User: The target is a bacterial toxin of the BrnT family, and the binder is a nanobody.

Target sequence: MIIDYDPNKSARNEQERGLPFTAAECFDWDGAVFSEDTRNDYPERRFIGLGKIGERVHVVCFTPITDGIRVISLRKANAREVRSYENATHE

Starting nanobody: QVQLQESGGGLVQAGGSLRLSCTTSGFTFDHYTISWFRQAPGEEREFVGAIRLSSGYTDYADSVKGRFTISRDNAKNTFYLQMNSLKTEDTAVYYCAASFGNNIRASDPNKYFYWGQGTQVTVSS

Modelled complex:
């Protein structure tokens, strides 16, 4: 899976949050829940993944690309988002 | 970008068989759920079945269980719906749909971000 990103955004996120965008390589895509980000009229569709990196729930904002994703942002989930993850519908 | 296209629809007699195809692009890792839905005129979209790509787990609506089978061809990025013992009630437009991950209620059409255009299946008596 290709993880693409703006290197300047990734470096800033690492400095401010301790999270380089390469950390998305460890994101639990299979266990995560997803929604579409329609808050703005973006030029390409954006999605929000709520899932674990290690023991902690994170939020990844991304767009799909051929053979992978482009990471737009990555952060730890807040308490409300953790509860949302824990309550996710599944079969 | 992720795109889906259904094919293989047509007219078939009751008791017959038909295989639908869903050709995908942009799917190169096993973190998607692929599903088939159908819609008859004047009805809501009905879940038919799903495959969860990371596990290969399949699930089917009770109305088609034992008659319909979902399979995958990785070499062509194609998913199939094999429909056997067809009934007139199976007449509908059939759609394939895709969502990220495997942690979704597969029967909920609102959980899918990508949809094909649909292919018509008509089962005559």
């Amino acid at each position: 899976m290709i993880i693409d990103y703006d290197p300047n955004k990734s470096a800033r996120n690492e400095q401010e949050r301790g999270l380089p965008f390469t950390a998305a390589e460890c994101f639990d895509w299979d266990g995560a829940v997803f929604s579409e980000d329609t808050r703005n009229d973006y030029p390409e569709r954006r999605f929000i993944g709520l899932g674990k990196i290690g023991e902690r729930v994170h939020v990844v904002c991304f767009t799909p690309i051929t053979d992978g994703i482009r990471v737009i942002s990555l952060r730890k989930a807040n308490a409300r988002e953790v509860r949302s993850y824990e309550n996710a519908t599944h079969e | 970008q992720v795109q889906l296209q259904e094919s293989g629809g047509g007219l078939v007699q009751a008791g017959g068989s038909l295989r639908l195809s869903c050709t995908t692009s942009g799917f190169t890792f096993d973190h998607y759920t692929i599903s088939w839905f159908r819609q008859a005129p004047g009805e809501e979209r009905e879940f038919v079945g799903a495959i969860r790509l990371s596990s290969g787990y399949t699930d089917y609506a009770d109305s088609v269980k034992g008659r319909f089978t979902i399979s995958r061809d990785n070499a062509k990025n194609t998913f199939y719906l094999q429909m056997n013992s067809l009934k007139t009630e199976d007449t509908a437009v059939y759609y394939c749909a895709a969502s990220f991950g495997n942690n979704i209620r597969a029967s909920d059409p609102n959980k899918y971000f990508y949809w094909g255009q649909g292919t018509q299946v008509t089962v005559s008596s």

Where do they meet?

Model: The site combines the target's helical W29, D30 and G31, nonpolar strand residues F34, F47, F62, P64 and I69, and loop residues such as M1, R45 and D67. The nanobody reaches it mainly through its CDR1 and CDR3 loops. Numbering is sequential along each chain, not by an antibody scheme. All structures and outcomes here are computed, with the predicted interface assessed and nothing measured.

User: What does F to H at position 113 of the nanobody do?

Model: F113, in CDR3, lies against the target's F34, S35, E36 and F47, and its backbone hydrogen-bonds to R45. The swap is predicted to impair binding. H113 keeps only the R45 bond and the F47 contact, probably because a smaller, more polar ring covers this surface less well.

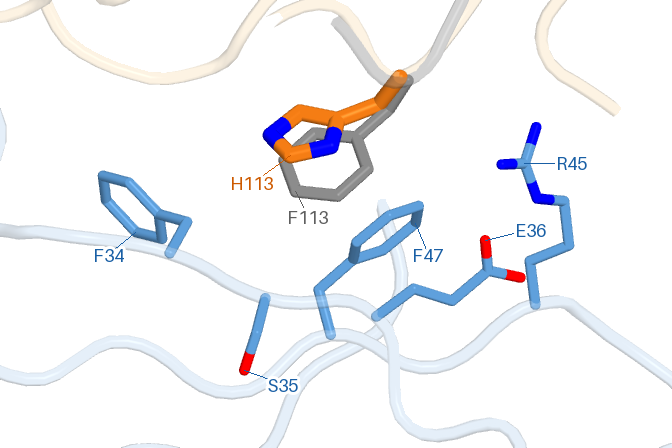
F to H at position 113, with the old side chain gray, the new one orange, and target F34, S35, E36, R45 and F47 blue. These views use one predicted model apiece and draw its polar contacts as dashes; a bond that most other predictions lack is treated as absent in the text.

User: And F to T at position 113?

Model: This replaces the same ring beside the target's F34 and F47. It is predicted to impair binding severely, and the mutant cannot be placed reliably on the target. Short, branched threonine likely preserves even less of the packing than histidine does.

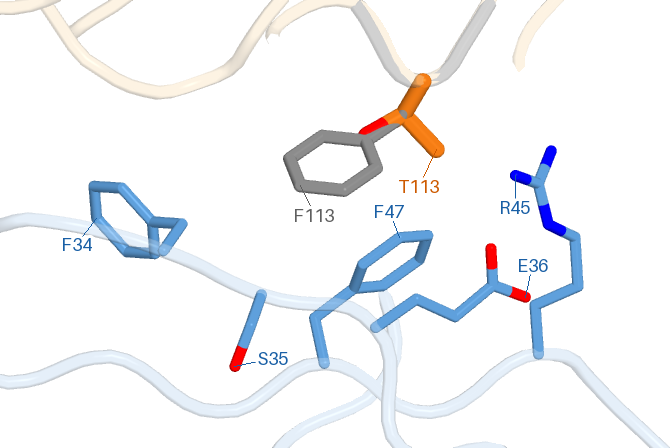
F to T at position 113, overlaid on the earlier pose beside target F34, E36 and F47.

User: What about S to Y at position 107?

Model: S107, in CDR3, has no lasting contact with the target. Predicted binding stays about the same, so serine remains. Although the nanobody's F29 gains contact with target I69, the tyrosine itself finds no steady partner.

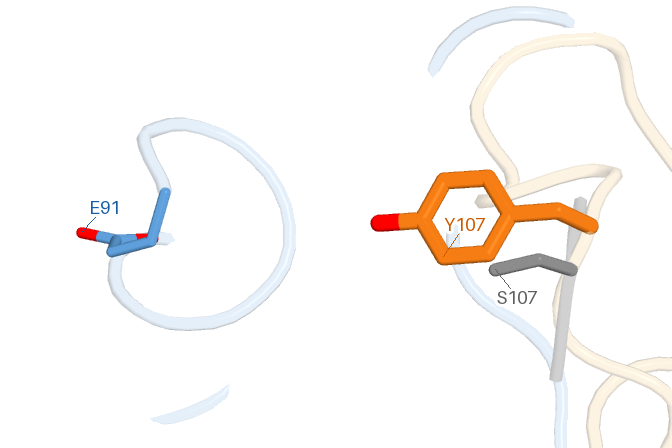
S to Y at position 107, with target E91.

User: How does N to D at position 103 fare?

Model: N103, in CDR3, rests on the target's G31 and hydrogen-bonds to its backbone. The swap is predicted to make little difference to binding and is not kept. D103 has no stable contact, which suggests that the G31 interactions contribute little.

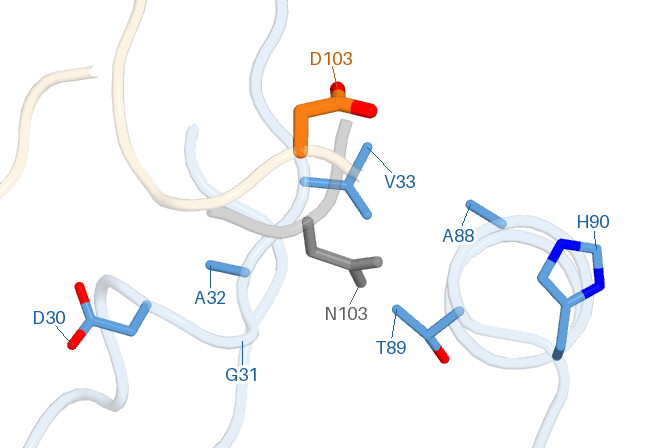
N to D at position 103, near target G31, A32 and T89.

User: And S to A at position 54?

Model: S54, in CDR2, hydrogen-bonds to the target's D30. Binding is predicted to be essentially unchanged, so the start remains the best design so far. Alanine only grazes D30. The lost bond may be worth little because water can satisfy the same groups.

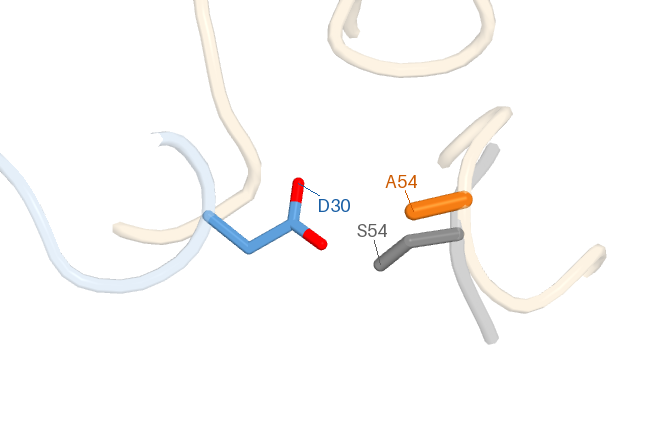
S to A at position 54, beside target D30.

User: What happens with H to W at position 31?

Model: H31, in CDR1, sits against the target's W29 and hydrogen-bonds to D30. This swap is predicted to improve binding, making the mutant the best design so far. W31 gives up that bond but touches target M1, W29, F34, F62 and I69. Its broad ring probably buries nonpolar surface that histidine leaves uncovered. Elsewhere, the nanobody's T28 gains a hydrogen bond to the backbone of target G68, and its N102 now bonds to the D30 backbone through its side chain instead of its own backbone.

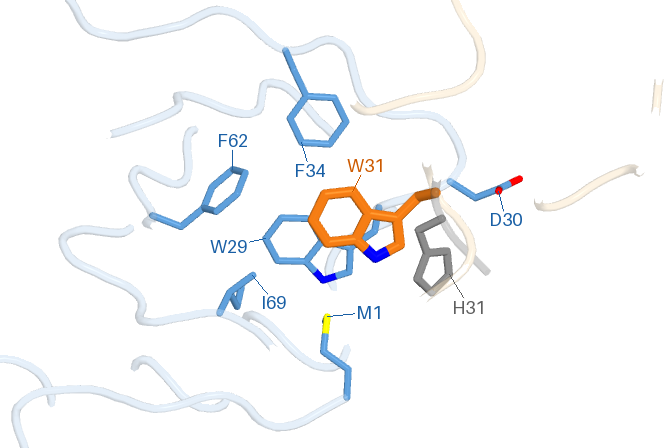
H to W at position 31, among target M1, W29, D30, F34, F62 and I69.

User: From there, what does S to A at position 99 do?

Model: S99, in CDR3, makes no persistent target contact. Predicted binding holds level, and the swap is set aside. A99 also stays clear of the target. The nanobody's N102 returns to backbone pairing with target D30 and rests against it, its N103 gains contact with G31, and its Y114 loses contact with R45. These shifts may roughly cancel.

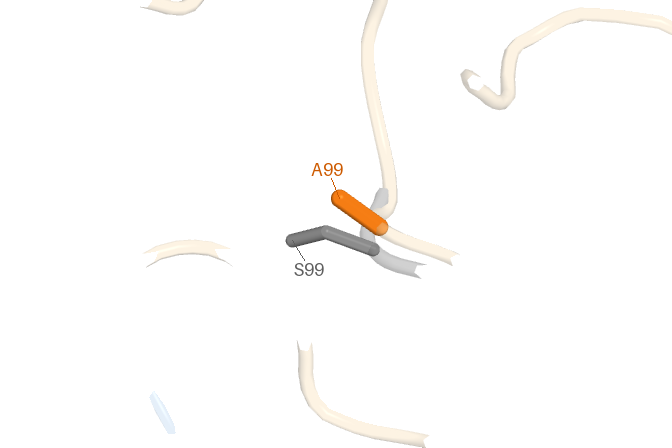
S to A at position 99, with no target residue near enough to draw.

User: What about T to E at position 28 together with W to N at position 31?

Model: T28, in CDR1, touches the target's D67 and hydrogen-bonds to the backbones of D67 and G68, while W31 covers the patch around target W29. Together the swaps are predicted to impair binding greatly, leaving no trustworthy model of the complex. Glutamate might repel D67, and asparagine might leave the patch bare, but their effects cannot be separated.

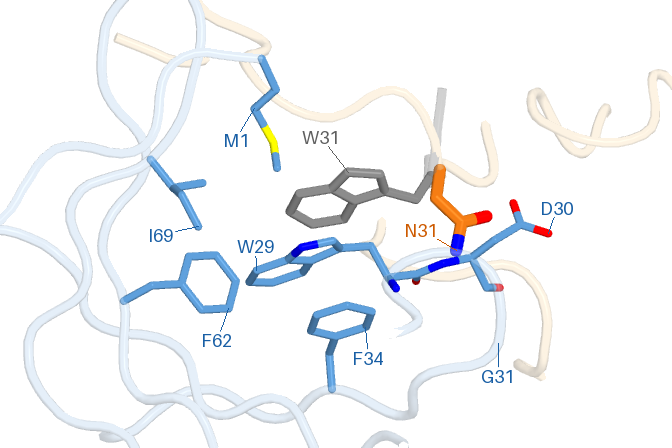
W to N at position 31, overlaid on the earlier pose near target W29, F34, F62 and I69.

User: And S to L at position 54?

Model: In the best design so far, S54 just brushes the target's D30. Leucine is predicted to impair binding sharply, and no dependable pose emerges. Since alanine is tolerated, losing the hydroxyl is an unlikely cause. More plausibly, branched nonpolar bulk fits badly beside the charged aspartate.

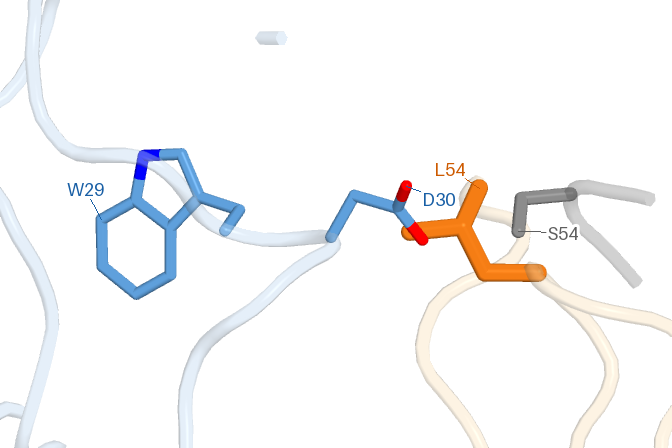
S to L at position 54, beside target W29 and D30.

User: How about N to S at position 102?

Model: N102, in CDR3, hydrogen-bonds to the backbone of target D30. Serine is predicted to improve binding and is carried forward. S102 pairs backbone to backbone with D30 and makes a further hydrogen bond to it, while the nanobody's N103 settles against target G31. The shorter side chain may let the loop sit closer while still offering a polar group.

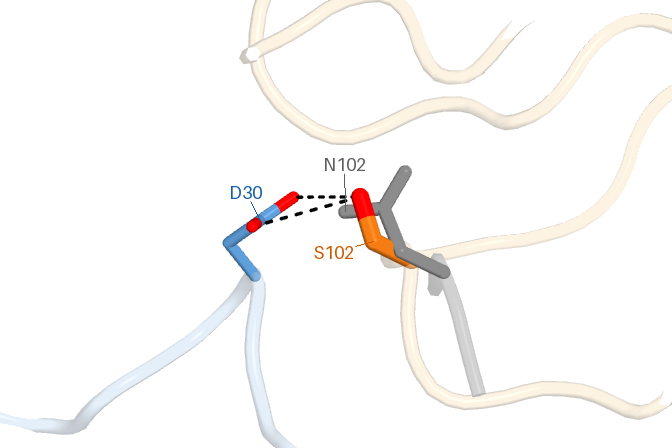
N to S at position 102, beside target D30.

User: What does G to D at position 101 do?

Model: G101, in CDR3, lightly touches the target's W29, D30 and F34. The swap is predicted to impair binding heavily. D101 presses against target V33 and F34 and hydrogen-bonds to the F34 backbone, but the nanobody's W31 loses contact with D30 and I69, and its S54 loses a bond to D30. A charged side chain in this tight space likely displaces its neighbors and is costly to bury.

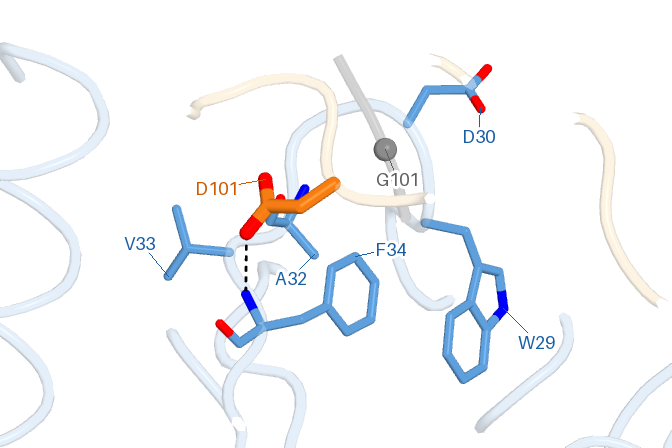
G to D at position 101, near target W29, D30, V33 and F34.

User: And Y to I at position 32 with S to A at position 99?

Model: Neither Y32, in CDR1, nor S99 touches the target consistently. The pair is predicted to improve binding, so this mutant becomes the best design so far. Neither new residue engages the target either, so contacts do not explain the gain. A99 alone is neutral in an earlier design, which points to I32 or the combination, perhaps acting through loop shape.

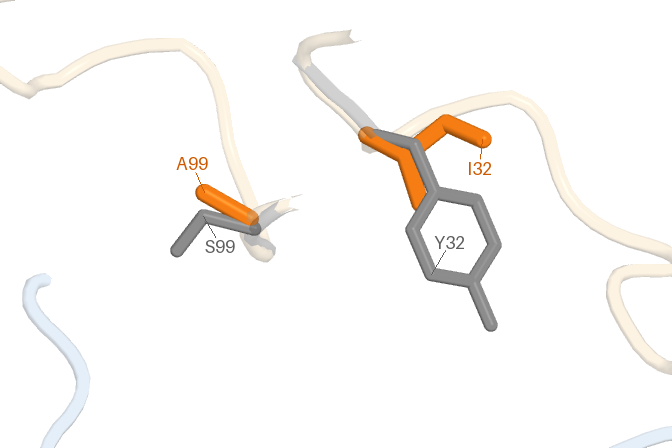
Y to I at position 32 and S to A at position 99, with no target residue near enough to draw.

User: What about F to T at position 100?

Model: F100, in CDR3, nestles among the target's F34, F47, F62 and P64. Threonine is predicted to impair binding drastically, and the mutant's placement becomes uncertain. A small, partly polar side chain presumably cannot fill the space between those rings.

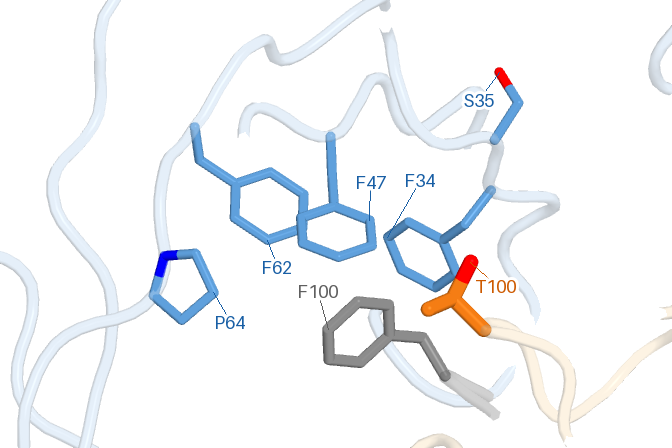
F to T at position 100, among target F34, F47, F62 and P64.

User: How does I to Y at position 104 fare?

Model: I104, in CDR3, has no regular partner on the target. The swap is predicted to leave binding much as it is, and isoleucine stays. Y104 has no partner either. The nanobody's T28 gains a bond to the backbone of target T66, and its F29 and Y114 meet target I69 and R45 respectively, apparently to little effect.

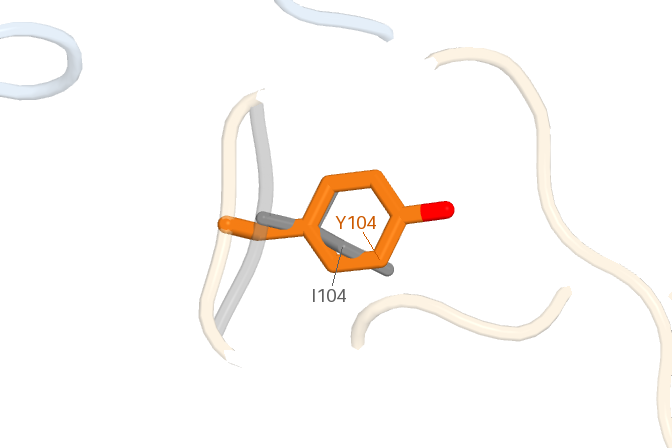
I to Y at position 104, with no target residue near enough to draw.

User: And W to Y at position 31 with S to R at position 54?

Model: W31 spans the target's M1, W29, D30, F34, F62 and I69, and S54 hydrogen-bonds to D30. This combination is predicted to impair binding. Y31 reaches only M1, W29 and D30, while R54 leans on D30 without the bond. The nanobody's T28 trades its D67 packing and G68 bond for a hydrogen bond to D67, and its F29 meets target W29. Reduced coverage at position 31 is a plausible cause, though neither swap is isolated.

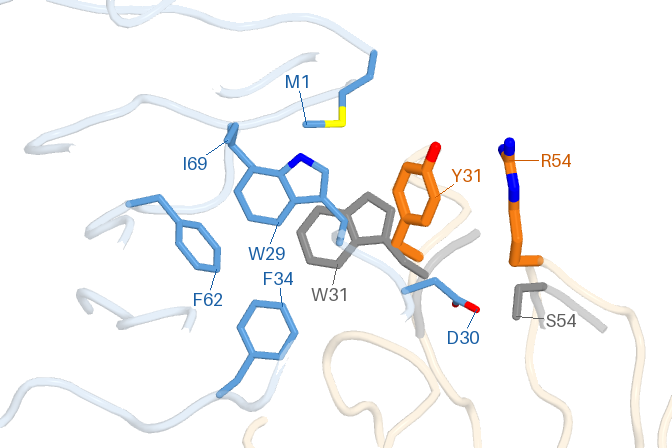
W to Y at position 31 and S to R at position 54, near target W29, D30, F34, F62 and I69.

User: What does W to P at position 31 do?

Model: It replaces the ring lying across target W29, F34, F62 and their neighbors. Proline is predicted to impair binding severely, with no reliable arrangement of the complex. It probably cannot cover that patch, and its constrained backbone may distort CDR1.

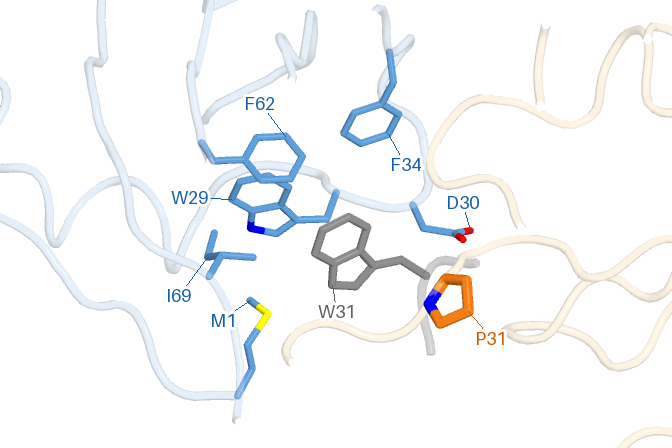
W to P at position 31, overlaid on the earlier pose near target W29, F34, F62 and I69.

User: Which design is best overall?

Model: It carries H to W at position 31, Y to I at position 32, S to A at position 99 and N to S at position 102. Together these are predicted to improve binding greatly over the start, and the interface is modelled with confidence.

Final nanobody: QVQLQESGGGLVQAGGSLRLSCTTSGFTFDWITISWFRQAPGEEREFVGAIRLSSGYTDYADSVKGRFTISRDNAKNTFYLQMNSLKTEDTAVYYCAAAFGSNIRASDPNKYFYWGQGTQVTVSS

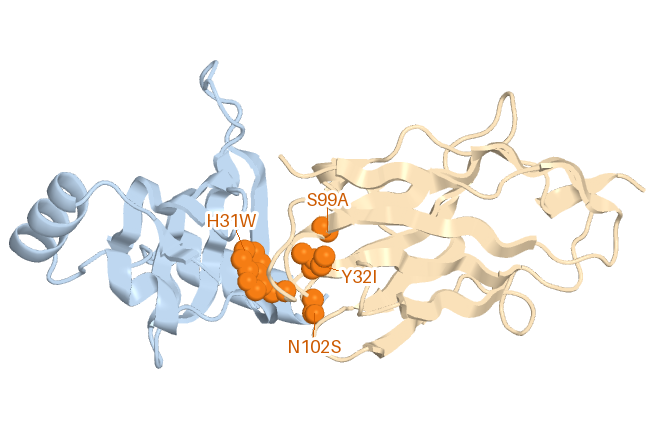
The final complex, with the target pale blue, the nanobody pale orange, and side chains that differ from the start as orange spheres.

User: What does this target want from a binder?

Model: The predictions favor large aromatic side chains over its nonpolar surface: the nanobody's W31 against target W29, F34, F62 and I69, its F100 among F34, F47, F62 and P64, and its F113 beside F34 and F47. Around target D30 they favor small binder residues, namely glycine at 101, serine at 102, and serine or alanine at 54. The nanobody's T28 supplies hydrogen bonds to the target's D67 loop, though its value is not tested alone, and its I32 and A99 are favored together without steady contact.

The predictions argue against shrinking those aromatic side chains or placing leucine at 54 or aspartate at 101. Tyrosine at 104 or 107 brings no predicted benefit, which suggests that a large ring helps where the target offers a surface to receive it.